Side-chain replacements in a nanobody modelled against a NIPSNAP family protein

The surface that the nanobody covers on its target, a NIPSNAP family protein, spans a helical region, a neighbouring strand and the loop that joins them. It presents aromatic and aliphatic side chains alongside several charged and polar ones. All structures and effects on binding described here are computed predictions, with no laboratory measurement behind them.

Target sequence: MVLLKISYHLRAHHVAEYDRVFAERTLPLIREHGFRFWGIWRTIVGDAQEYLELWEFDSIVDFDESWKRLMADPRLKSIFEITGPMVENENLSLFEPSLPGETVISMRRE

Starting nanobody sequence: QVQLVESGGGLVQAEGSLRLSCLVSGDDLLPLSIGWYRQAPGKQREFVARIYYEIVIFYADSVRGRFTISKDNSKKTLYLQMGSLQPEDTAVYYCRLQSSSSYWGQGTQVTVSS

Computed backbone of the complex, before any changes:
């Protein structure tokens, strides 16, 4: 199991528009390409306007194949034209379970 | 790990042109965007142009139509073609790679004389 973490800061005054575009366009498109959604979160305490996205894959190979399919989807360009100017300091990391026996798999797809 | 080296800066007359280069060395698994920023004396660093997820290109309004960003993946080089240069474009130009971390070059000076 591989977990993709995407974090970024949303530029001021974009929260409502960003969340709407994500829910209506970004999330459905990404799910079509085998990304399993764990959630999208905003800071309550910490760095203001920080967003966290978590996505699950079966393996690093599954991630690589899914990522390539997503990046090749022509619908992604129109979404990024809207959302790209809204986000800053975007970081992307891949994780594996540090304690495989203690990893909660039943939270998938919720 | 990742290093960025800018070149191509210099002194140019107004209405002139320059091409900046940024050589990317080292490995990063998932580059998200690569682009150019600039900082004029006494001012904050500002966005100029970037290639986002290799899919979309963004420009600052002040350079749109005059500057062109491009890259050559085989040479691991990012370019900024700057045309119709004005004294207000005088700045240190920085290359930035955004991936699992944010990487910056050392900068290259561009000076536009009137």
């Amino acid at each position: 199991m591989v977990l993709l973490k995407i974090s970024y800061h949303l530029r001021a005054h974009h929260v409502a528009e960003y969340d709407r575009v994500f829910a209506e366009r970004t999330l459905p498109l990404i799910r079509e390409h085998g990304f399993r959604f764990w959630g999208i979160w905003r800071t309550i305490v910490g760095d203001a306007q920080e967003y966290l996205e978590l996505w699950e894959f079966d393996s690093i190979v599954d991630f690589d194949e899914s990522w390539k399919r997503l990046m090749a989807d022509p619908r992604l360009k129109s979404i990024f034209e809207i959302t790209g100017p809204m986000v800053e300091n975007e970081n992307l990391s891949l994780f594996e379970p540090s304690l495989p026996g203690e990893t909660v798999i039943s939270m998938r797809r919720e | 790990q990742v290093q960025l080296v800018e070149s191509g800066g210099g002194l140019v007359q107004a209405e002139g042109s320059l091409r900046l280069s940024c050589l990317v060395s080292g490995d990063d698994l998932l580059p998200l965007s690569i682009g150019w920023y600039r900082q004029a004396p006494g001012k904050q660093r500002e966005f100029v142009a970037r290639i986002y997820y290799e899919i979309v290109i963004f420009y600052a309004d002040s350079v749109r139509g005059r500057f062109t960003i491009s890259k050559d993946n085989s040479k691991k080089t990012l370019y900024l073609q700057m045309g119709s240069l004005q004294p207000e474009d005088t700045a240190v130009y920085y290359c930035r790679l955004q991936s699992s971390s944010s990487y910056w070059g050392q900068g290259t000076q561009v000076t536009v004389s009137s």

Residues are numbered sequentially along each chain, without an antibody numbering scheme. In the starting model, the binder's CDR1 loop places Leu30 and Leu32 against the strand around target Leu92. CDR2 covers the helices with Tyr52, Tyr53, Ile55, Val56 and Phe58, and both tyrosines hydrogen bond to Glu90 in the target's loop. CDR3 runs beside target Asn89 to Leu92. Each candidate is made from, and compared with, the best design so far, called the template.

Carrying leucine 32 to tyrosine, the binder is predicted to bind far worse than the template. Leu32, in CDR1, rests against target Glu90, Asn91 and Leu92. The tyrosine gives up Asn91 but adds a hydrogen bond to the backbone of Glu90. These contacts do not explain so large a decline, although the ring may be too bulky here. The template is unchanged.

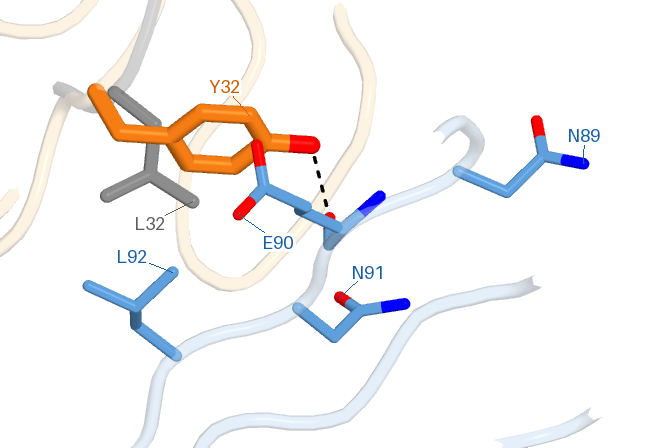
Leucine 32 to tyrosine beside target Asn89, Glu90, Asn91 and Leu92, with the old side chain in gray, the new one in orange and target residues in blue. Each close-up shows one of several predicted models, with close polar atoms joined by dashes; the description keeps to bonds found in a majority of the models.

Three changes are made to the binder: tyrosine 52 to lysine, valine 56 to phenylalanine and glutamine 98 to asparagine. The predicted outcome is a large decline in binding. In the template, Tyr52 lies on target Phe80 and Gly84 while bonding to Glu90, Val56 meets target Lys77 and Glu81, and Gln98 bonds to target Glu90 and Asn91. The candidate cannot be placed reliably on the target, so its contacts are unknown, and it is set aside.

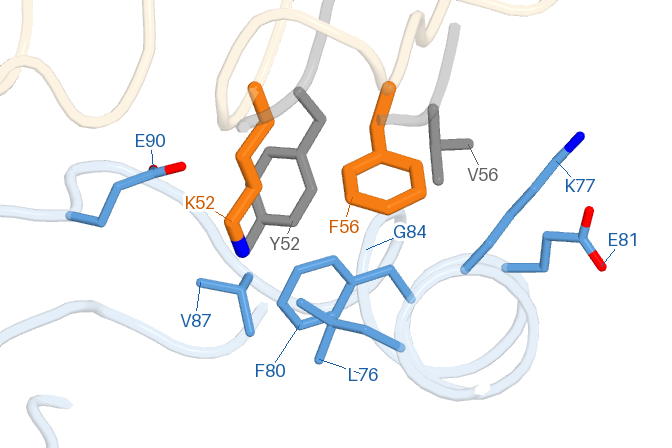
Valine 56 to phenylalanine and tyrosine 52 to lysine, with target Lys77, Phe80, Glu81, Gly84 and Glu90.

The variant tyrosine 52 to valine is predicted to be strongly affinity-lowering. No dependable bound arrangement emerges. A short, branched side chain presumably cannot both cover target Phe80 and Gly84 and reach Glu90, and it has no hydroxyl to offer the carboxylate. Tyr52 stays.

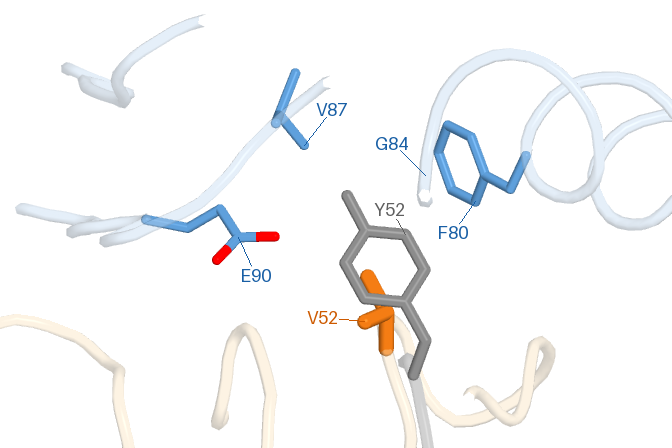
Tyrosine 52 to valine, with target Phe80, Gly84, Val87 and Glu90.

With serine 101 to glutamine, the binder is expected to bind much like the template. Either side chain at this CDR3 position only grazes target Asn91, which suggests that the longer amide finds no useful partner at the rim of the interface. The replacement is not kept.

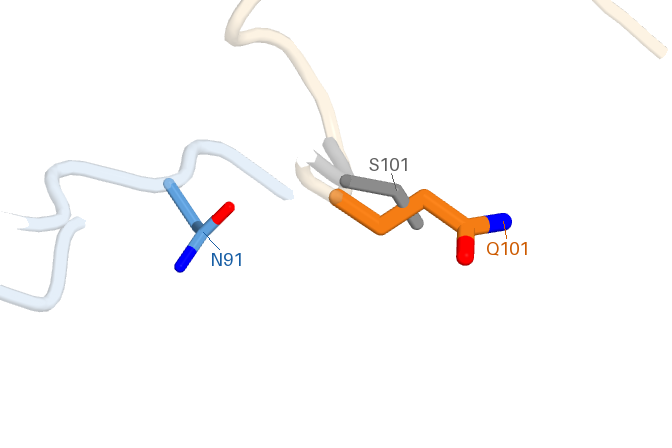
Serine 101 to glutamine, with target Asn91.

The next replacement is leucine 30 to isoleucine, and the computed outcome for binding is an improvement. Leu30 sits against target Phe63, Leu92 and Leu94; isoleucine keeps the first two and exchanges Leu94 for Trp67. Moving the branch closer to the backbone preserves the hydrophobic character and may give a better fit to this partly aromatic patch. The candidate becomes the template.

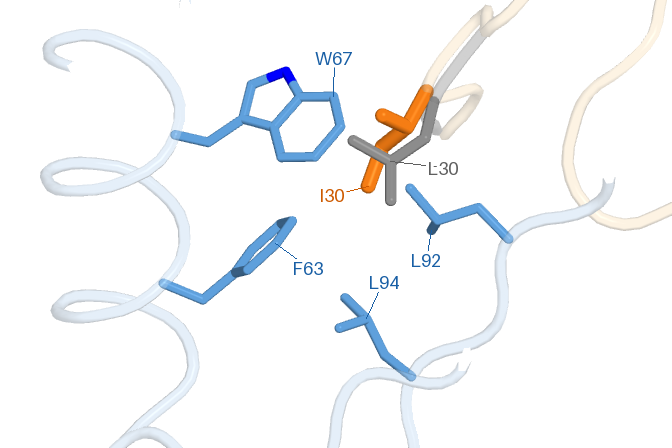
Leucine 30 to isoleucine, with target Phe63, Trp67, Leu92 and Leu94.

The variant leucine 29 to glycine is modelled as affinity-preserving. Although it adjoins binder Ile30, position 29 makes no lasting contact with the target in either form, so its side chain appears dispensable. The template retains Leu29.

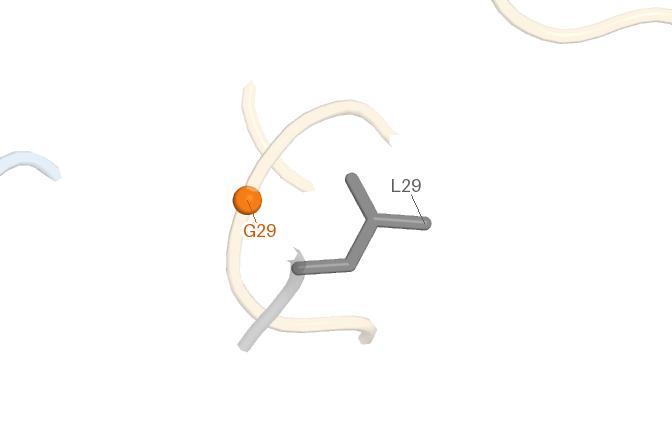
Leucine 29 to glycine, with no target residue near enough to be drawn.

Carrying arginine 50 to isoleucine, tyrosine 52 to tryptophan and serine 99 to threonine, the binder is predicted to bind far worse. Its position on the target is uncertain. Isoleucine cannot reproduce the hydrogen bond from Arg50 to the backbone of target Gly84, and tryptophan lacks the hydroxyl that Tyr52 offers target Glu90. Ser99 bonds to target Leu92 through its backbone, which threonine could in principle also do. The effects cannot be separated, and none of the replacements is kept.

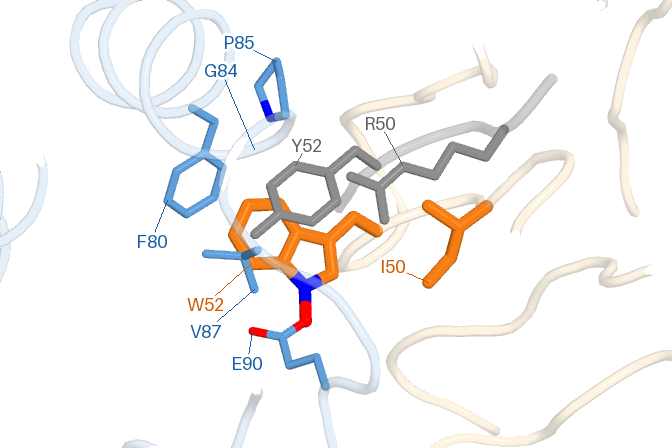
Tyrosine 52 to tryptophan and arginine 50 to isoleucine, with target Phe80, Gly84, Pro85, Val87 and Glu90.

Four changes are made together: tyrosine 52 to leucine, phenylalanine 58 to asparagine, glutamine 98 to asparagine and serine 101 to arginine. Predicted binding declines. Leu52 still touches target Gly84 and Glu90 but loses Phe80, Val87 and the hydrogen bond to Glu90. Where Phe58 covers target Glu81, Gly84 and Pro85, Asn58 only brushes the last two. In CDR3, Asn98 bonds to the backbone of target Glu90, while Arg101 remains peripheral. Thinner packing over the helix plausibly outweighs any gain, and the template stands.

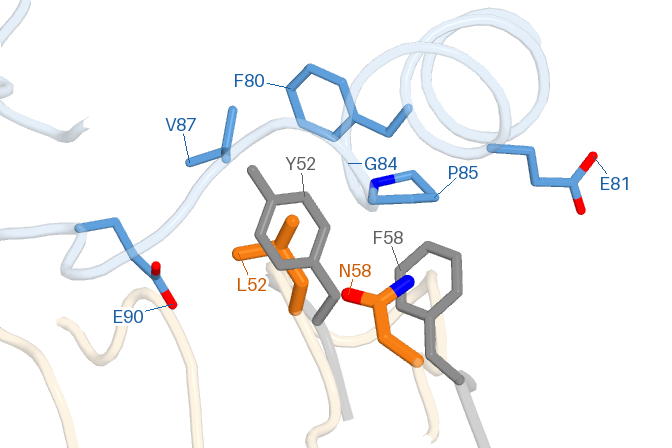
Tyrosine 52 to leucine and phenylalanine 58 to asparagine, with target Phe80, Glu81, Gly84, Pro85 and Glu90.

The variant valine 56 to arginine is computed to be sharply affinity-lowering. Val56, in CDR2, nestles against target Lys77, Phe80 and Glu81 in the template, whereas the candidate yields no trustworthy complex. Arginine could in principle pair with Glu81, but its length and a positive charge close to Lys77 may suit the site poorly. Valine is retained.

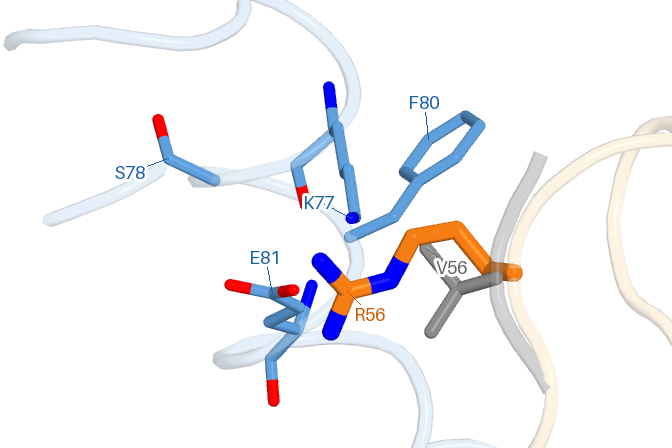
Valine 56 to arginine, overlaid on the template's pose, with target Lys77, Ser78, Phe80 and Glu81.

With leucine 32 to phenylalanine, tyrosine 53 to phenylalanine, phenylalanine 58 to methionine and serine 99 to arginine, the binder is expected to bind far worse than the template. Tyr53 lies among target Trp67, Met71 and Phe80 and hydrogen bonds to Glu90, a bond that phenylalanine cannot make. The candidate also enlarges positions 32 and 99 beside the target strand and removes the ring over target Pro85. Any of these could matter, but the modelled complex is too uncertain to say, and the candidate is dropped.

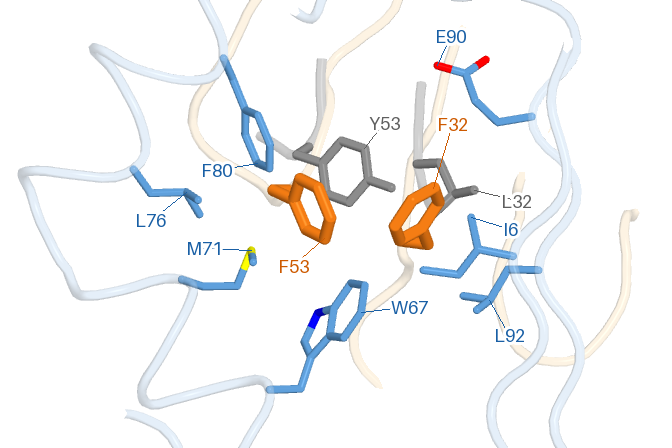
Tyrosine 53 to phenylalanine and leucine 32 to phenylalanine, with target Trp67, Met71, Phe80, Glu90 and Leu92.

A single change is made, tyrosine 52 to threonine, and the outcome is a steep fall in predicted binding. The binder has no well-defined placement. Threonine retains a hydroxyl, but probably holds it too near the backbone to reach target Glu90, and it has no ring to lay against Phe80, Gly84 and Val87. The template keeps its tyrosine.

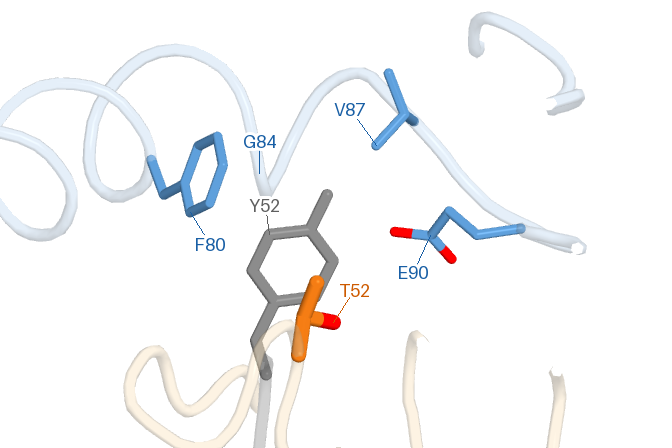
Tyrosine 52 to threonine, with target Phe80, Gly84, Val87 and Glu90.

The variant combining isoleucine 30 to leucine, leucine 32 to proline and arginine 50 to serine is predicted to be strongly affinity-lowering. Leu30 reverses the earlier gain and loses target Trp67. Neither Pro32 nor Ser50 holds a consistent contact, so packing at position 32 and the bond to target Gly84 both disappear. The backbone bond between binder Ser99 and target Leu92 is also lost, suggesting a shift along the strand. The candidate is discarded.

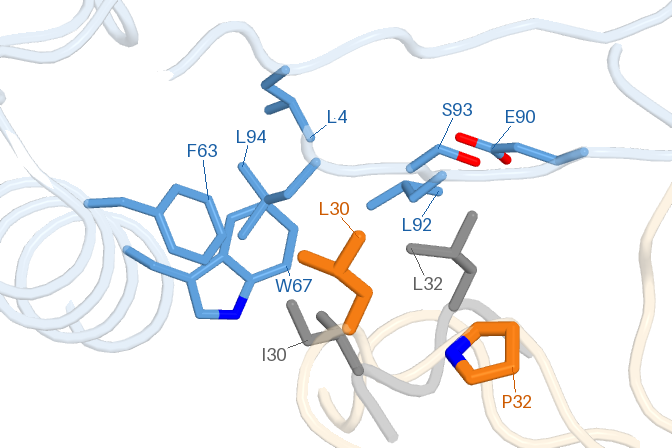
Isoleucine 30 to leucine and leucine 32 to proline, with target Phe63, Trp67, Glu90, Leu92 and Leu94.

Carrying tyrosine 52 to isoleucine, tyrosine 53 to asparagine, valine 56 to threonine and serine 102 to phenylalanine, the binder is computed to bind far worse. No reliable contacts can be assigned. Both tyrosines that link target Phe80 and Glu90 are gone, a likely cause, although the more polar position 56 and the bulkier position 102 at the rim may contribute. The template is unchanged.

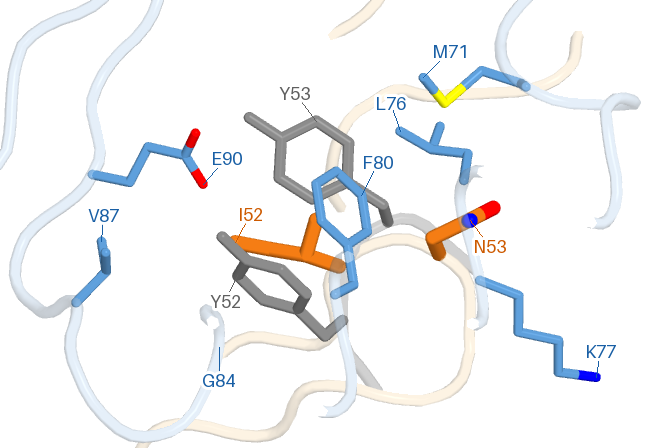
Tyrosine 53 to asparagine and tyrosine 52 to isoleucine, with target Met71, Phe80, Gly84, Val87 and Glu90.

The binder next receives arginine 50 to glutamine, phenylalanine 58 to arginine, serine 99 to glutamate and serine 100 to methionine. The predicted outcome is a large decline in binding, and the bound arrangement is unresolved. The replacements shorten the side chain that bonds to target Gly84, put a charge in place of the ring on target Pro85, and alter two small CDR3 residues beside target Leu92. Their separate shares are unknown, and none is carried forward.

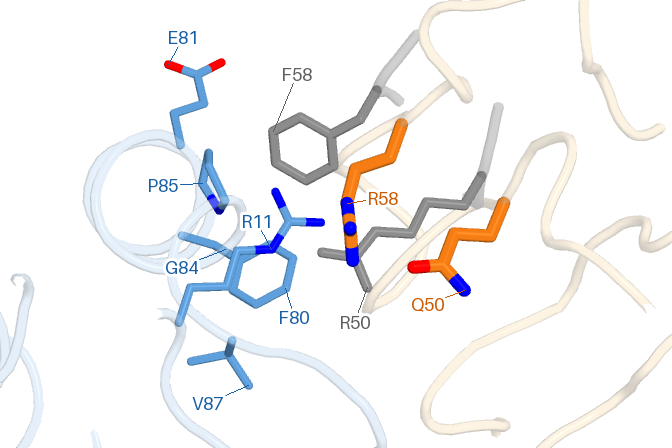
Phenylalanine 58 to arginine and arginine 50 to glutamine, with target Arg11, Glu81, Gly84, Pro85 and Val87.

The variant glutamine 98 to asparagine is modelled as affinity-enhancing. In the current template, Gln98 only skims target Glu88, Asn89 and Glu90, whereas asparagine settles against Glu90. The amide, shorter by one methylene, may fit more easily beside this loop. The same replacement appears in two earlier, poorer candidates, where its companions probably mask any benefit. Asn98 joins Ile30 in the template.

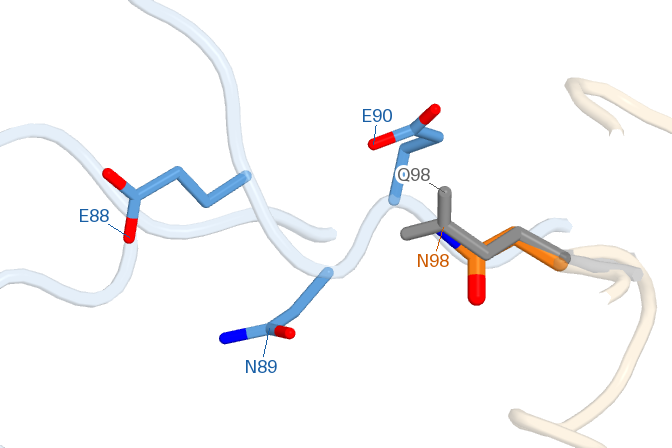
Glutamine 98 to asparagine, with target Glu88, Asn89 and Glu90.

With leucine 29 to glycine, proline 31 to isoleucine and serine 101 to glycine, the binder is predicted to bind better than the template. Positions 29 and 31 have no persistent target contact before or after, and Gly101 lightly touches target Glu90 as well as Asn91. The contacts do not account for the gain; adding glycines and removing a proline may let the loops settle differently. All three replacements are carried forward.

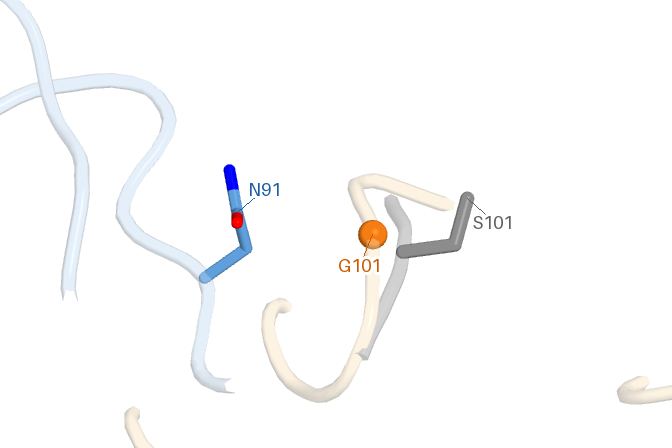
Serine 101 to glycine, with target Asn91.

Four changes are made: aspartate 28 to threonine, leucine 32 to alanine, glutamate 54 to aspartate and serine 102 to threonine. The computed outcome for binding is an improvement. Leu32 contacts target Trp67, Glu90, Asn91 and Leu92, while alanine meets only Glu90. Positions 28 and 54 stay off the interface, and position 102 stays at its edge.

The partners of target Glu90 also change. In the template it has come to bond with binder Ser33 and form a salt bridge with binder Arg50, which also bonds to the backbone of target Val87. The candidate loses these links, while Tyr52 regains its packing and hydrogen bond with Glu90, and Ile30 reaches target Leu94. A smaller residue 32 may permit this rearrangement, but no candidate isolates it. All four replacements enter the template.

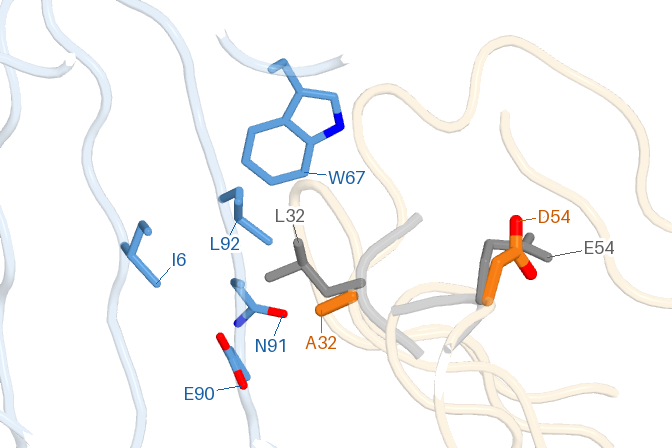
Leucine 32 to alanine and glutamate 54 to aspartate, with target Ile6, Trp67, Glu90, Asn91 and Leu92.

The variant with isoleucine 30 to aspartate, alanine 32 to glycine and tyrosine 53 to valine is predicted to be strongly affinity-lowering. Asp30 no longer engages the target's hydrophobic patch, as might be expected of a carboxylate, although binder Ile31 takes over target Phe63 and Leu92. Gly32 scarcely reaches the target. Val53 keeps target Trp67 and Phe80 but loses Met71, Glu90 and Leu92. Binder Ser33 bonds to Glu90 in place of both tyrosines, and Asn98 loses a bond to target Asn91. The new contacts seem insufficient to compensate, and the template stands.

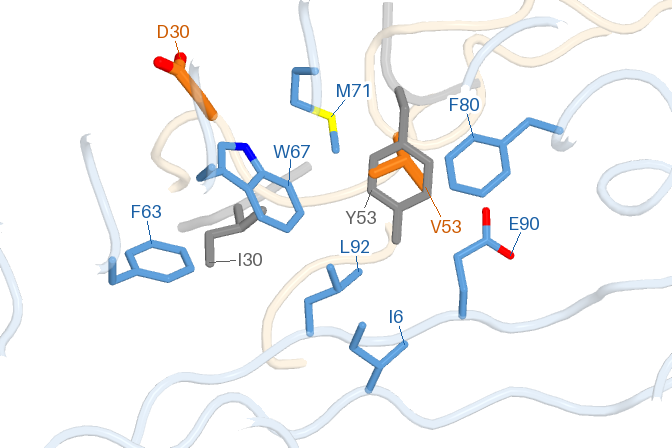
Tyrosine 53 to valine and isoleucine 30 to aspartate, with target Phe63, Trp67, Met71, Phe80, Glu90 and Leu92.

Carrying tyrosine 53 to threonine, phenylalanine 58 to alanine and threonine 102 to serine, the binder is expected to bind far worse. It cannot be positioned with confidence. Thr102 hardly meets target Asn91, so the likelier cause is the removal of two rings, one from the patch around target Trp67 and Phe80 and one from target Gly84 and Pro85. The candidate is not adopted.

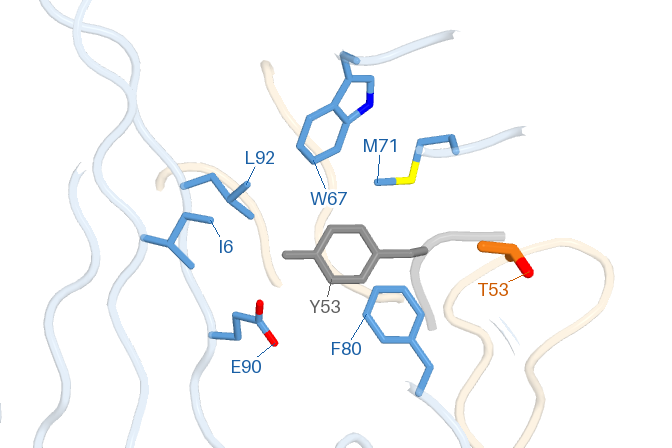
Tyrosine 53 to threonine, overlaid on the template's pose, with target Trp67, Met71, Phe80, Glu90 and Leu92.

The best design overall is the template carrying Thr28, Gly29, Ile30, Ile31, Ala32, Asp54, Asn98, Gly101 and Thr102. It is predicted to bind far better than the starting nanobody, and its interface is modelled with confidence.

Final nanobody sequence: QVQLVESGGGLVQAEGSLRLSCLVSGDTGIIASIGWYRQAPGKQREFVARIYYDIVIFYADSVRGRFTISKDNSKKTLYLQMGSLQPEDTAVYYCRLNSSGTYWGQGTQVTVSS

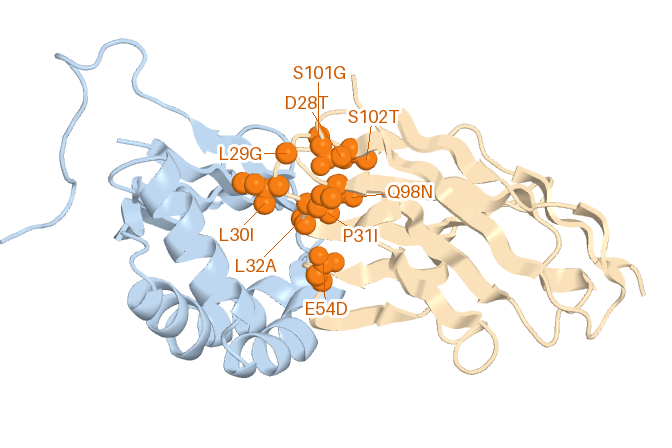
The whole final complex, with the target in pale blue, the binder in pale orange and side chains that differ from the start as orange spheres.

The predictions favor a binder that covers the target's helices with aromatic and compact hydrophobic side chains while supplying hydrogen bonds to target Glu90. Binder Tyr52 and Tyr53 do both. The evidence is firmest at position 52, where valine or threonine alone is very costly; Tyr53 is replaced only in combinations, all unfavorable. The same caution applies to binder Phe58, over target Gly84 and Pro85, and binder Arg50, which bonds to the Gly84 backbone. Binder Val56 and the untested Ile55 complete the cover around target Lys77 and Phe80.

Toward the strand, the predictions favor isoleucine at binder position 30, against target Phe63, Trp67, Leu92 and Leu94, and asparagine at position 98, which bonds to target Asn91 in the final model. Alanine suffices at position 32. The best design also preserves the backbone bond from binder Ser99 to target Leu92 and the bond from the untested binder Arg96 to target Asn89, while peripheral positions such as 29 and 101 tolerate change. The predictions argue against losing the CDR2 rings, placing arginine at 56 or tyrosine at 32 and, less certainly, placing proline at 32 or a charge at 30.